# Side-chain substitutions in a minibinder against 3-hydroxylacyl-ACP dehydratase

The target is 3-hydroxylacyl-ACP dehydratase from Methylothermaceae.

Target sequence: MNYPPRRFPITELLPQRGVMRLVDEVVEITDETARTALTVRDDPLFLLEPGRVPAWVGLEYMAQTVAVWSGYHCLHRGEPIRAGLLLGTRRFEAAVDHFPVGQKLCVRARRVFRAANDMCVFDCAIEAGRPLADARLNVLLPQDLKAYLERADEV

Starting binder sequence: MVDLERLEEKLAKIVKKLEDDDDYDYVAEAGYDEETGEFYVRLIVRNRKTNEVFAFLLSVGEDDIEILDSVLDKLARR

Computed backbone of the complex, before any changes:
């Protein structure tokens, strides 16, 4: 089922707000997928070489797209947005080494698995007219972050 | 008392460990956003040999800064 892309502004969906937010707009959300768009920013934190961002920083674009998916479905159910903890990926695969500042990117996330412990697996990709990068993300989306962190200390 | 400076000091220790090892690329930031009233941590680490990438992204309100302090302690042990 496809949801209208403008039902909620991205600022209402994404827990990364203000200076933390890197994705610019929601293009599409369905039951299992989200797509976002962004323009690569001229931000010195990410510019490890002049005028371009390393492609592996794209994991964060993917992570924020997952967070958009999660936020939309939480708000659709009338629930608070979850903070989510990203755990990582086994491999980040890219056809390019960098994204130049000003490049427009489309980012996709598709949930492929949900485990019993608030862990989800997403297939994610970045495109700009052609595939540029992909990864499978293991993402933790706890309902209660404080409770999760207390249990993690005990294990 | 936990404040932004303490968070920055803890993140800097994690970064120092990464810098001492030739195998990692990273982006790291701890900050406070006056417009949202939130403290935040961003850490992205790439293992150059395996292409594994770890990302940790968390923002909390002012009353919850101790959550970030606790998470940074856990990240430092890894």
């Amino acid at each position: 089922m496809n949801y209208p892309p403008r039902r909620f502004p991205i600022t209402e969906l994404l827990p990364q707000r203000g200076v933390m937010r890197l994705v610019d707009e929601v293009v599409e959300i369905t039951d299992e997928t989200a797509r976002t768009a962004l323009t690569v920013r001229d931000d010195p934190l990410f510019l490890l070489e002049p005028g371009r961002v390393p492609a592996w920083v794209g994991l964060e674009y993917m992570a924020q797209t997952v967070a958009v998916w999660s936020g939309y479905h939480c708000l659709h159910r009338g629930e608070p947005i979850r903070a989510g903890l990203l755990l990582g990926t086994r491999r980040f695969e890219a056809a390019v080494d960098h994204f130049p500042v000003g490049q427009k990117l489309c980012v996709r996330a598709r949930r492929v698995f949900r485990a019993a412990n608030d862990m989800c697996v997403f297939d994610c990709a970045i495109e700009a007219g052609r595939p540029l990068a992909d990864a499978r993300l293991n993402v933790l989306l706890p309902q209660d972050l404080k409770a999760y962190l207390e249990r993690a200390d005990e294990v | 008392m936990v404040d932004l400076e303490r968070l920055e000091e803890k993140l800097a220790k994690i970064v120092k460990k990464l810098e001492d090892d030739d195998d990692y690329d990273y982006v790291a930031e701890a900050g406070y956003d006056e417009e949202t009233g939130e403290f935040y941590v961003r850490l992205i680490v790439r293992n150059r040999k395996t292409n594994e990438v770890f990302a940790f992204l968390l923002s909390v309100g002012e009353d919850d800064i101790e959550i970030l302090d606790s998470v940074l302690d856990k990240l430092a042990r890894r």

All structures and binding effects described here are computed, and none has been measured.

## Round 1: E38S/R42I/I44T/V71L

Introduced into the starting binder, our first reference, E38S/R42I/I44T/V71L is a large predicted setback for binding. On the reference's second strand, E38 forms a salt bridge with target R17, R42 pairs with target E60, and I44 rests against target W56 and E60. Binder V71, on the second helix, meets target L149. The variant cannot be placed reliably, so removing those charges is only a plausible cause. The reference stays.

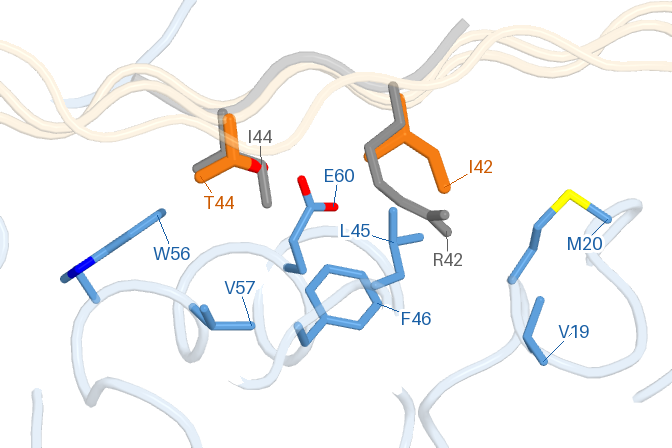
R42I and I44T near target M20, F46, W56 and E60, with old side chains in gray, new ones in orange and target residues in blue. Dashes in these pictures mark polar contacts in a single prediction; a bond that most other predictions lack is treated as absent in the text.

## Round 2: Y26F/D33Q/R42H/T50N

My read of the prediction for Y26F/D33Q/R42H/T50N is a large loss in affinity. Binder Y26 and T50 only graze the target in the reference, whereas D33 and R42 hydrogen-bond to the target backbone at V19 and M20, respectively. Histidine is shorter than arginine and usually neutral, so it may be a poor stand-in, but there is no trustworthy model of this complex to check. Nothing is kept.

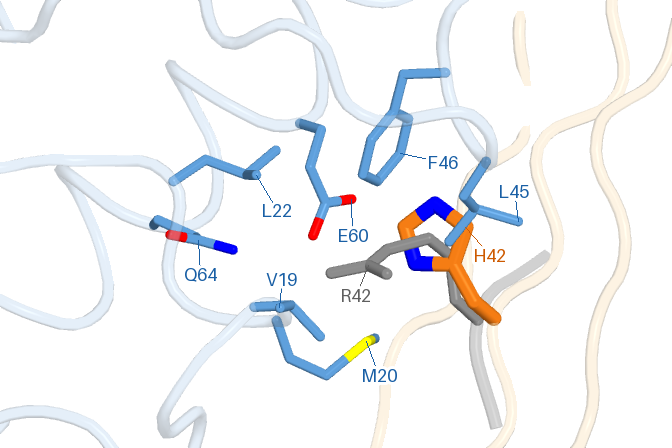
R42H with target V19, M20, F46 and E60.

## Round 3: I44T/K74M

With I44T/K74M applied, binding is expected to be sharply reduced. Binder T44 still lies against target W56 and E60, and even adds a hydrogen bond to E60. On the binder's second helix, M74 trades lysine's salt bridge with target D153 for contact with target L149. The cost could come from that lost charge pair or from less nonpolar surface at position 44. Both substitutions are dropped.

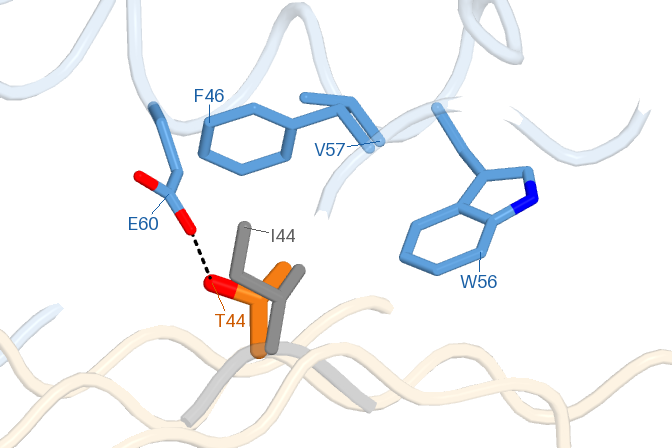
I44T among target F46, W56, V57 and E60.

## Round 4: D25N/Y26F/Y40V/N51D

Should D25N/Y26F/Y40V/N51D be made, recognition of the target is predicted to deteriorate severely. In the reference, binder D25 and, more loosely, Y26 meet target W56. Binder Y40 covers target V19 and M20, while N51 pairs backbone to backbone with target F92. Valine may be too small to replace the tyrosine ring, though the variant's placement is too uncertain to say. The reference stands.

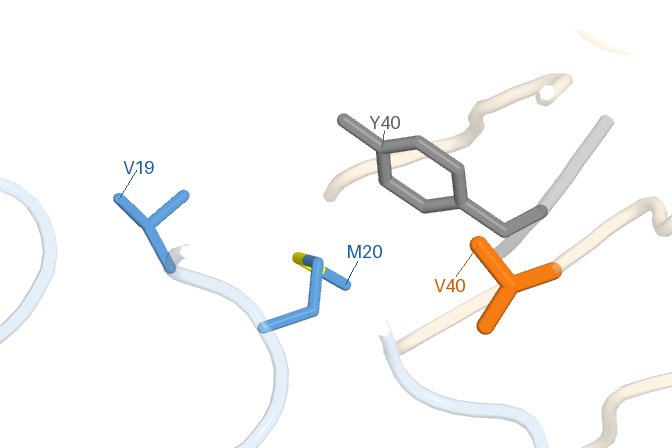
Y40V beside target V19 and M20.

## Round 5: E38R/R46F/V53K/F54L

For the modelled complex, E38R/R46F/V53K/F54L is a strongly affinity-reducing change. On the reference's third strand, V53 nestles among target L59, T89 and F92, and F54 touches target L87; on its second, R46 leans on target W56. No dependable pose emerges for the variant. I suspect the charges, since K53 would enter a largely nonpolar site and R38 would face target R17. The set is discarded.

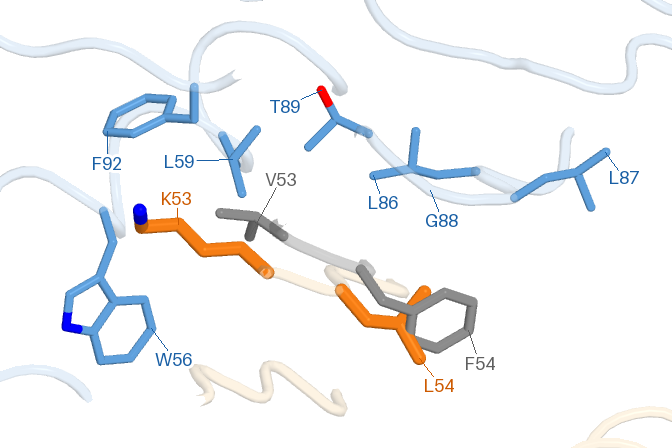
V53K and F54L with target L59, L87, T89 and F92.

## Round 6: D33L/R42H/R46I/V71L

In this binder, D33L/R42H/R46I/V71L is a major setback for computed binding. Leucine at binder position 33 has no polar group to offer the backbone of target V19, and the arginines that reach target E60 and W56 are both replaced. V71L adds bulk beside target L149. Without a credible bound arrangement I cannot apportion the damage, and none of these goes forward.

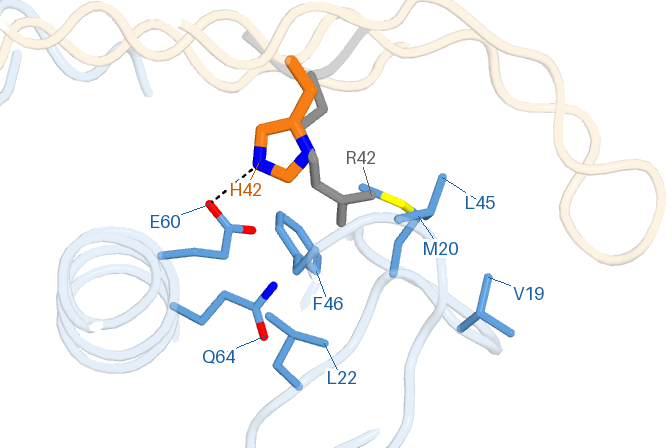
R42H amid target M20, L45, F46 and E60.

## Round 7: D33W/Y40V/V53Q/A55I

I read D33W/Y40V/V53Q/A55I as a steep loss in predicted affinity. The first two substitutions reshape the binder surface facing target V19. On the third strand, Q53 brings an amide toward target L59 and F92, and I55 adds branched bulk where alanine meets target L59 and L86. Poor fit is a reasonable guess, but the new contacts are unresolved. We keep the starting design.

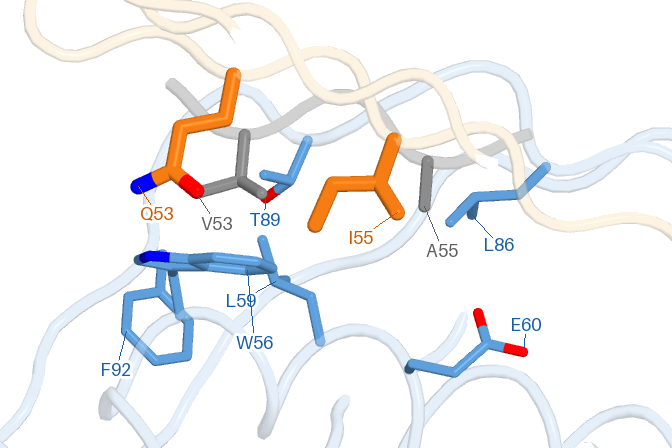
V53Q and A55I near target L59, L86, T89 and F92.

## Round 8: D33W/I44M

With D33W/I44M in place, modelled binding is greatly reduced. Binder W33 now lies against target Q16, R17 and M20, and M44 reaches target V57 as well as W56 and E60. However, binder E38 loses its salt bridge to target R17, and the hydrogen bonds to the target's V19 and M20 backbone disappear. The bulky indole may be disturbing this loop, although methionine could share the blame. Neither is retained.

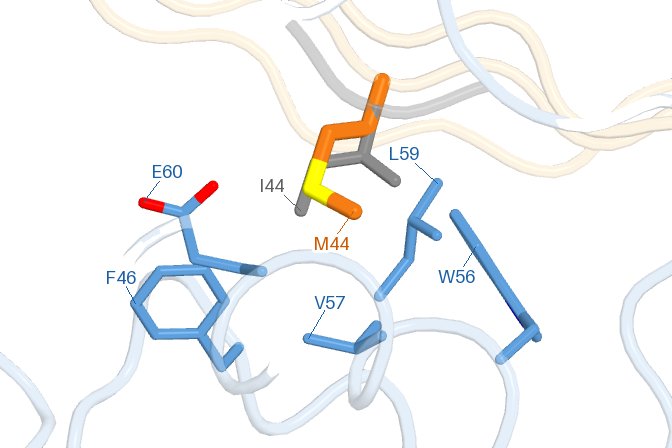
I44M with target W56, V57 and E60.

## Round 9: D25E/R46H/S59Q/S70L

Should D25E/R46H/S59Q/S70L be made, recognition of the target is expected to improve. Binder E25 and H46 keep their predecessors' contact with target W56, and each adds a hydrogen bond to it. Where binder S59 only skims the target, Q59 settles against target Q16 and M20 and hydrogen-bonds to the R17 backbone. Binder L70 brushes target L149 and E150, where serine makes no lasting contact.

Elsewhere, binder R42 now pairs with target D43, and D33 leaves target V19. Better-placed polar groups plausibly explain the gain, though no substitution is tested alone. All four enter the new reference.

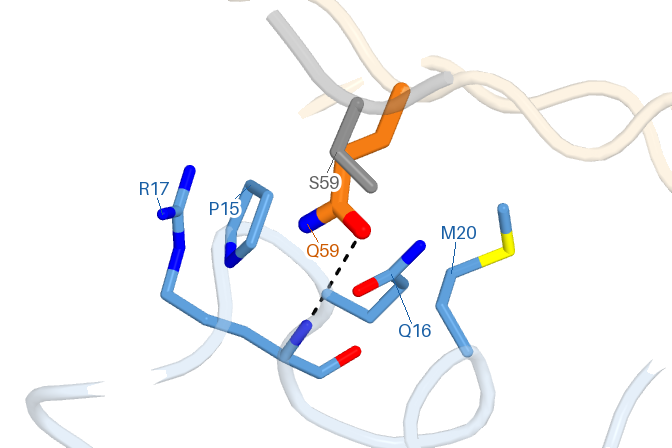
S59Q beside target P15, Q16, R17 and M20.

## Round 10: Y26I/R42N/E52D/I67M

In complex with the target, Y26I/R42N/E52D/I67M is predicted to reduce affinity heavily. Binder N42 hydrogen-bonds to the backbone of target L45 but gives up arginine's salt bridge to D43, and binder V27 loses target L45 and F46. Binder I26 and D52 keep their former partners, while M67 shifts along the target helix toward L145 and K146. The contacts point toward position 42 without proving it responsible. The round 9 reference remains.

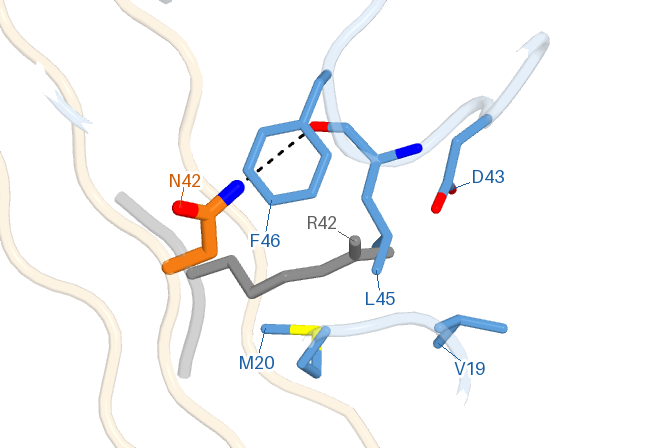
R42N with target M20, D43, L45 and F46.

## Round 11: R42M/I44E/F56D/Q59Y

Introduced into the reference, R42M/I44E/F56D/Q59Y is a severe setback for predicted binding. Carboxylates replace binder I44, which sits against target W56 and V57, and F56, which covers target L85. Burying them would probably be costly. The side chains that bond to target D43 and the R17 backbone also go. The variant has no convincing docking geometry to test these ideas against, and it is set aside.

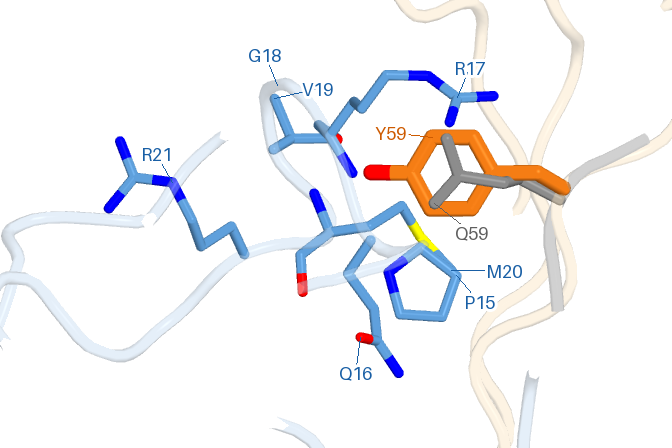
Q59Y near target Q16, R17 and M20, with the variant laid onto the earlier design's pose.

## Round 12: E38L/Q59V

My read on E38L/Q59V is a loss in computed affinity. Binder L38 gives up the salt bridge to target R17 and merely grazes P15. Binder V59 still touches target Q16 and M20 but lacks glutamine's hydrogen bond to the R17 backbone, and binder R42 loses target D43. I infer that the loop around target R17 prefers polar partners at these positions. The reference is unchanged.

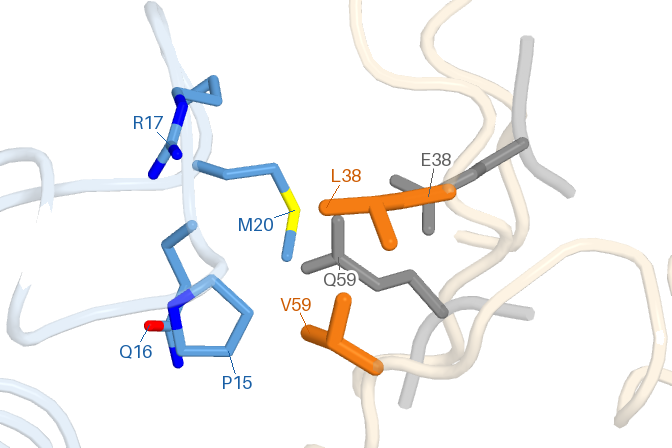
Q59V and E38L with target P15, Q16, R17 and M20.

## Round 13: A55T/E66D

With A55T/E66D applied, binding is predicted to be enhanced. In the reference, binder A55 has only a light hold on target L59, E60 and L86. Threonine fills out against L59 and E60 and hydrogen-bonds to the latter, its methyl and hydroxyl apparently suiting this mixed site. On the binder's second helix, D66 forms a salt bridge with target K146, where E66 has no consistent partner. Either could supply the gain, and both join the reference.

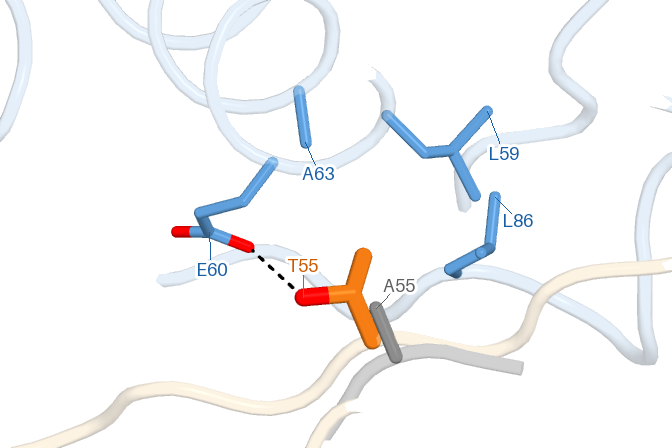
A55T among target L59, E60, A63 and L86.

## Round 14: R42Y/L57P/Q59T/D66E

Should R42Y/L57P/Q59T/D66E be made, recognition is expected to deteriorate drastically. Binder Y42 stays against target M20 and L45 but loses the salt bridge to D43. Binder P57 loses leucine's contact with target M20 and its backbone hydrogen bond to Q16; proline also fits poorly in a strand. Binder T59 no longer bonds to target R17, while E66 still pairs with target K146. The strand substitutions seem the likelier culprits, and we keep the round 13 design.

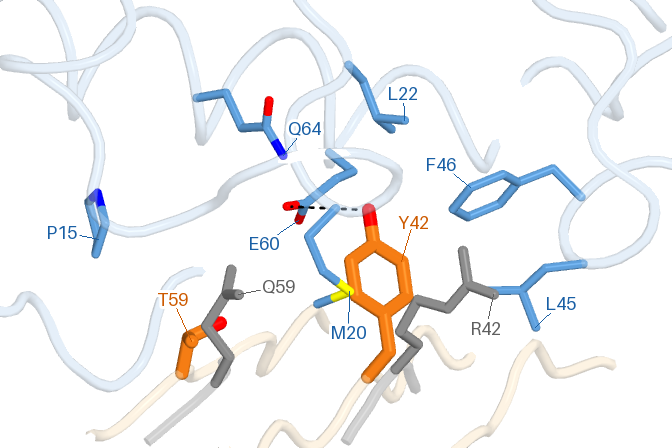
R42Y and Q59T near target P15, M20, L45 and F46.

## Round 15: E29K/D69S

For the bound complex, E29K/D69S is modelled as an affinity-reducing change. Binder K29, on the first strand, touches target L45 as glutamate does, and helical position 69 stays clear of the target either way. Binder Q59 moves its hydrogen bond from the backbone of target R17 to that of P15. Both substitutions make the binder less negative, but their own contacts do not explain the result. Neither is adopted.

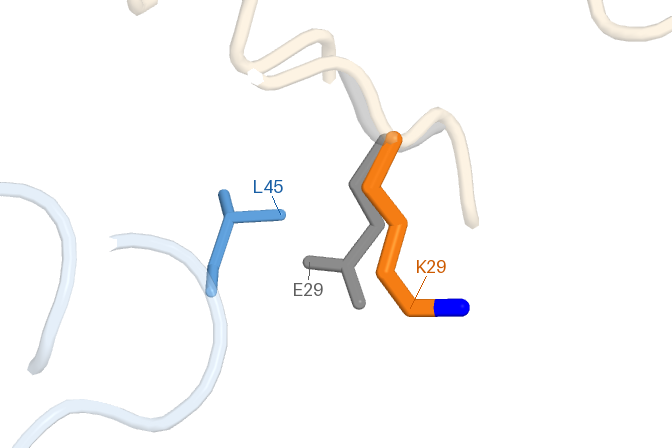
E29K beside target L45.

## Round 16: T36V/L57G

Brought into this binder, T36V/L57G is a predicted setback for binding. Binder V36, in a loop, comes lightly against target R17 and G18, which threonine does not engage. Binder G57 scarcely reaches target M20 and loses both the E60 contact and the backbone hydrogen bond to Q16. Glycine probably leaves a gap and loosens the strand, and renewed contacts from binder D33 and Y40 to target V19 apparently do not compensate. The reference holds.

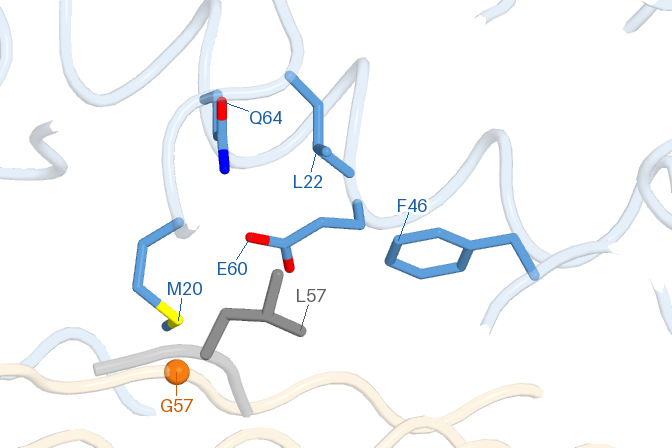
L57G with target M20, L22 and E60.

## What this target wants from a binder

The best design is that of round 13, carrying D25E/R46H/A55T/S59Q/E66D/S70L. It is predicted to bind far better than the start, with a confidently modelled interface.

Final binder sequence: MVDLERLEEKLAKIVKKLEDDDDYEYVAEAGYDEETGEFYVRLIVHNRKTNEVFTFLLQVGEDDIDILDLVLDKLARR

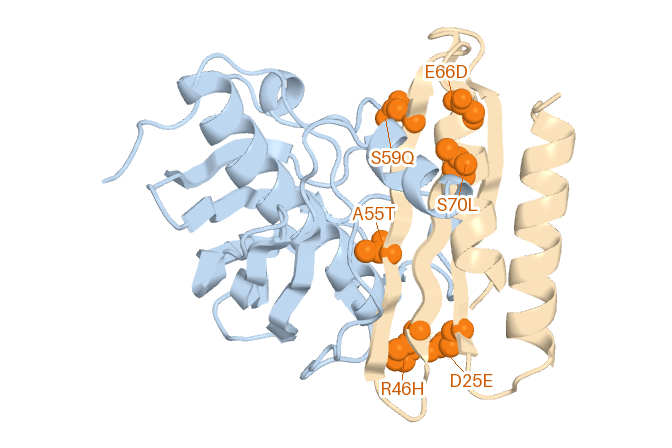
The whole final complex, with the target in pale blue, the binder in pale orange and side chains that differ from the start as orange spheres.

The predictions favor a binder whose third strand pairs with the backbone of target F92 and R90 through N51 and V53. Around it, they favor hydrophobic or aromatic side chains: V53 against target L59 and F92, F56 against target L85, I44 against target W56 and V57, V27 against target L45 and F46, and Y40 and L57 against target M20.

They also favor polar groups of suitable length. Binder E38, R42 and D66 complement the charges of target R17, D43 and K146, respectively. Hydrogen bonds run from binder E25 and H46 to target W56, from T55 to target E60, and from Q59 to the target R17 backbone. On the binder's second helix, L70, V71 and K74 gather around target L149.

The predictions disfavor replacing binder R42 or I44, putting charges in the nonpolar sites at 44, 53 and 56, using glycine or proline at 57, and stripping target R17 of its polar partners. Every round combines substitutions, so these preferences are inferred from sets and remain untested one residue at a time.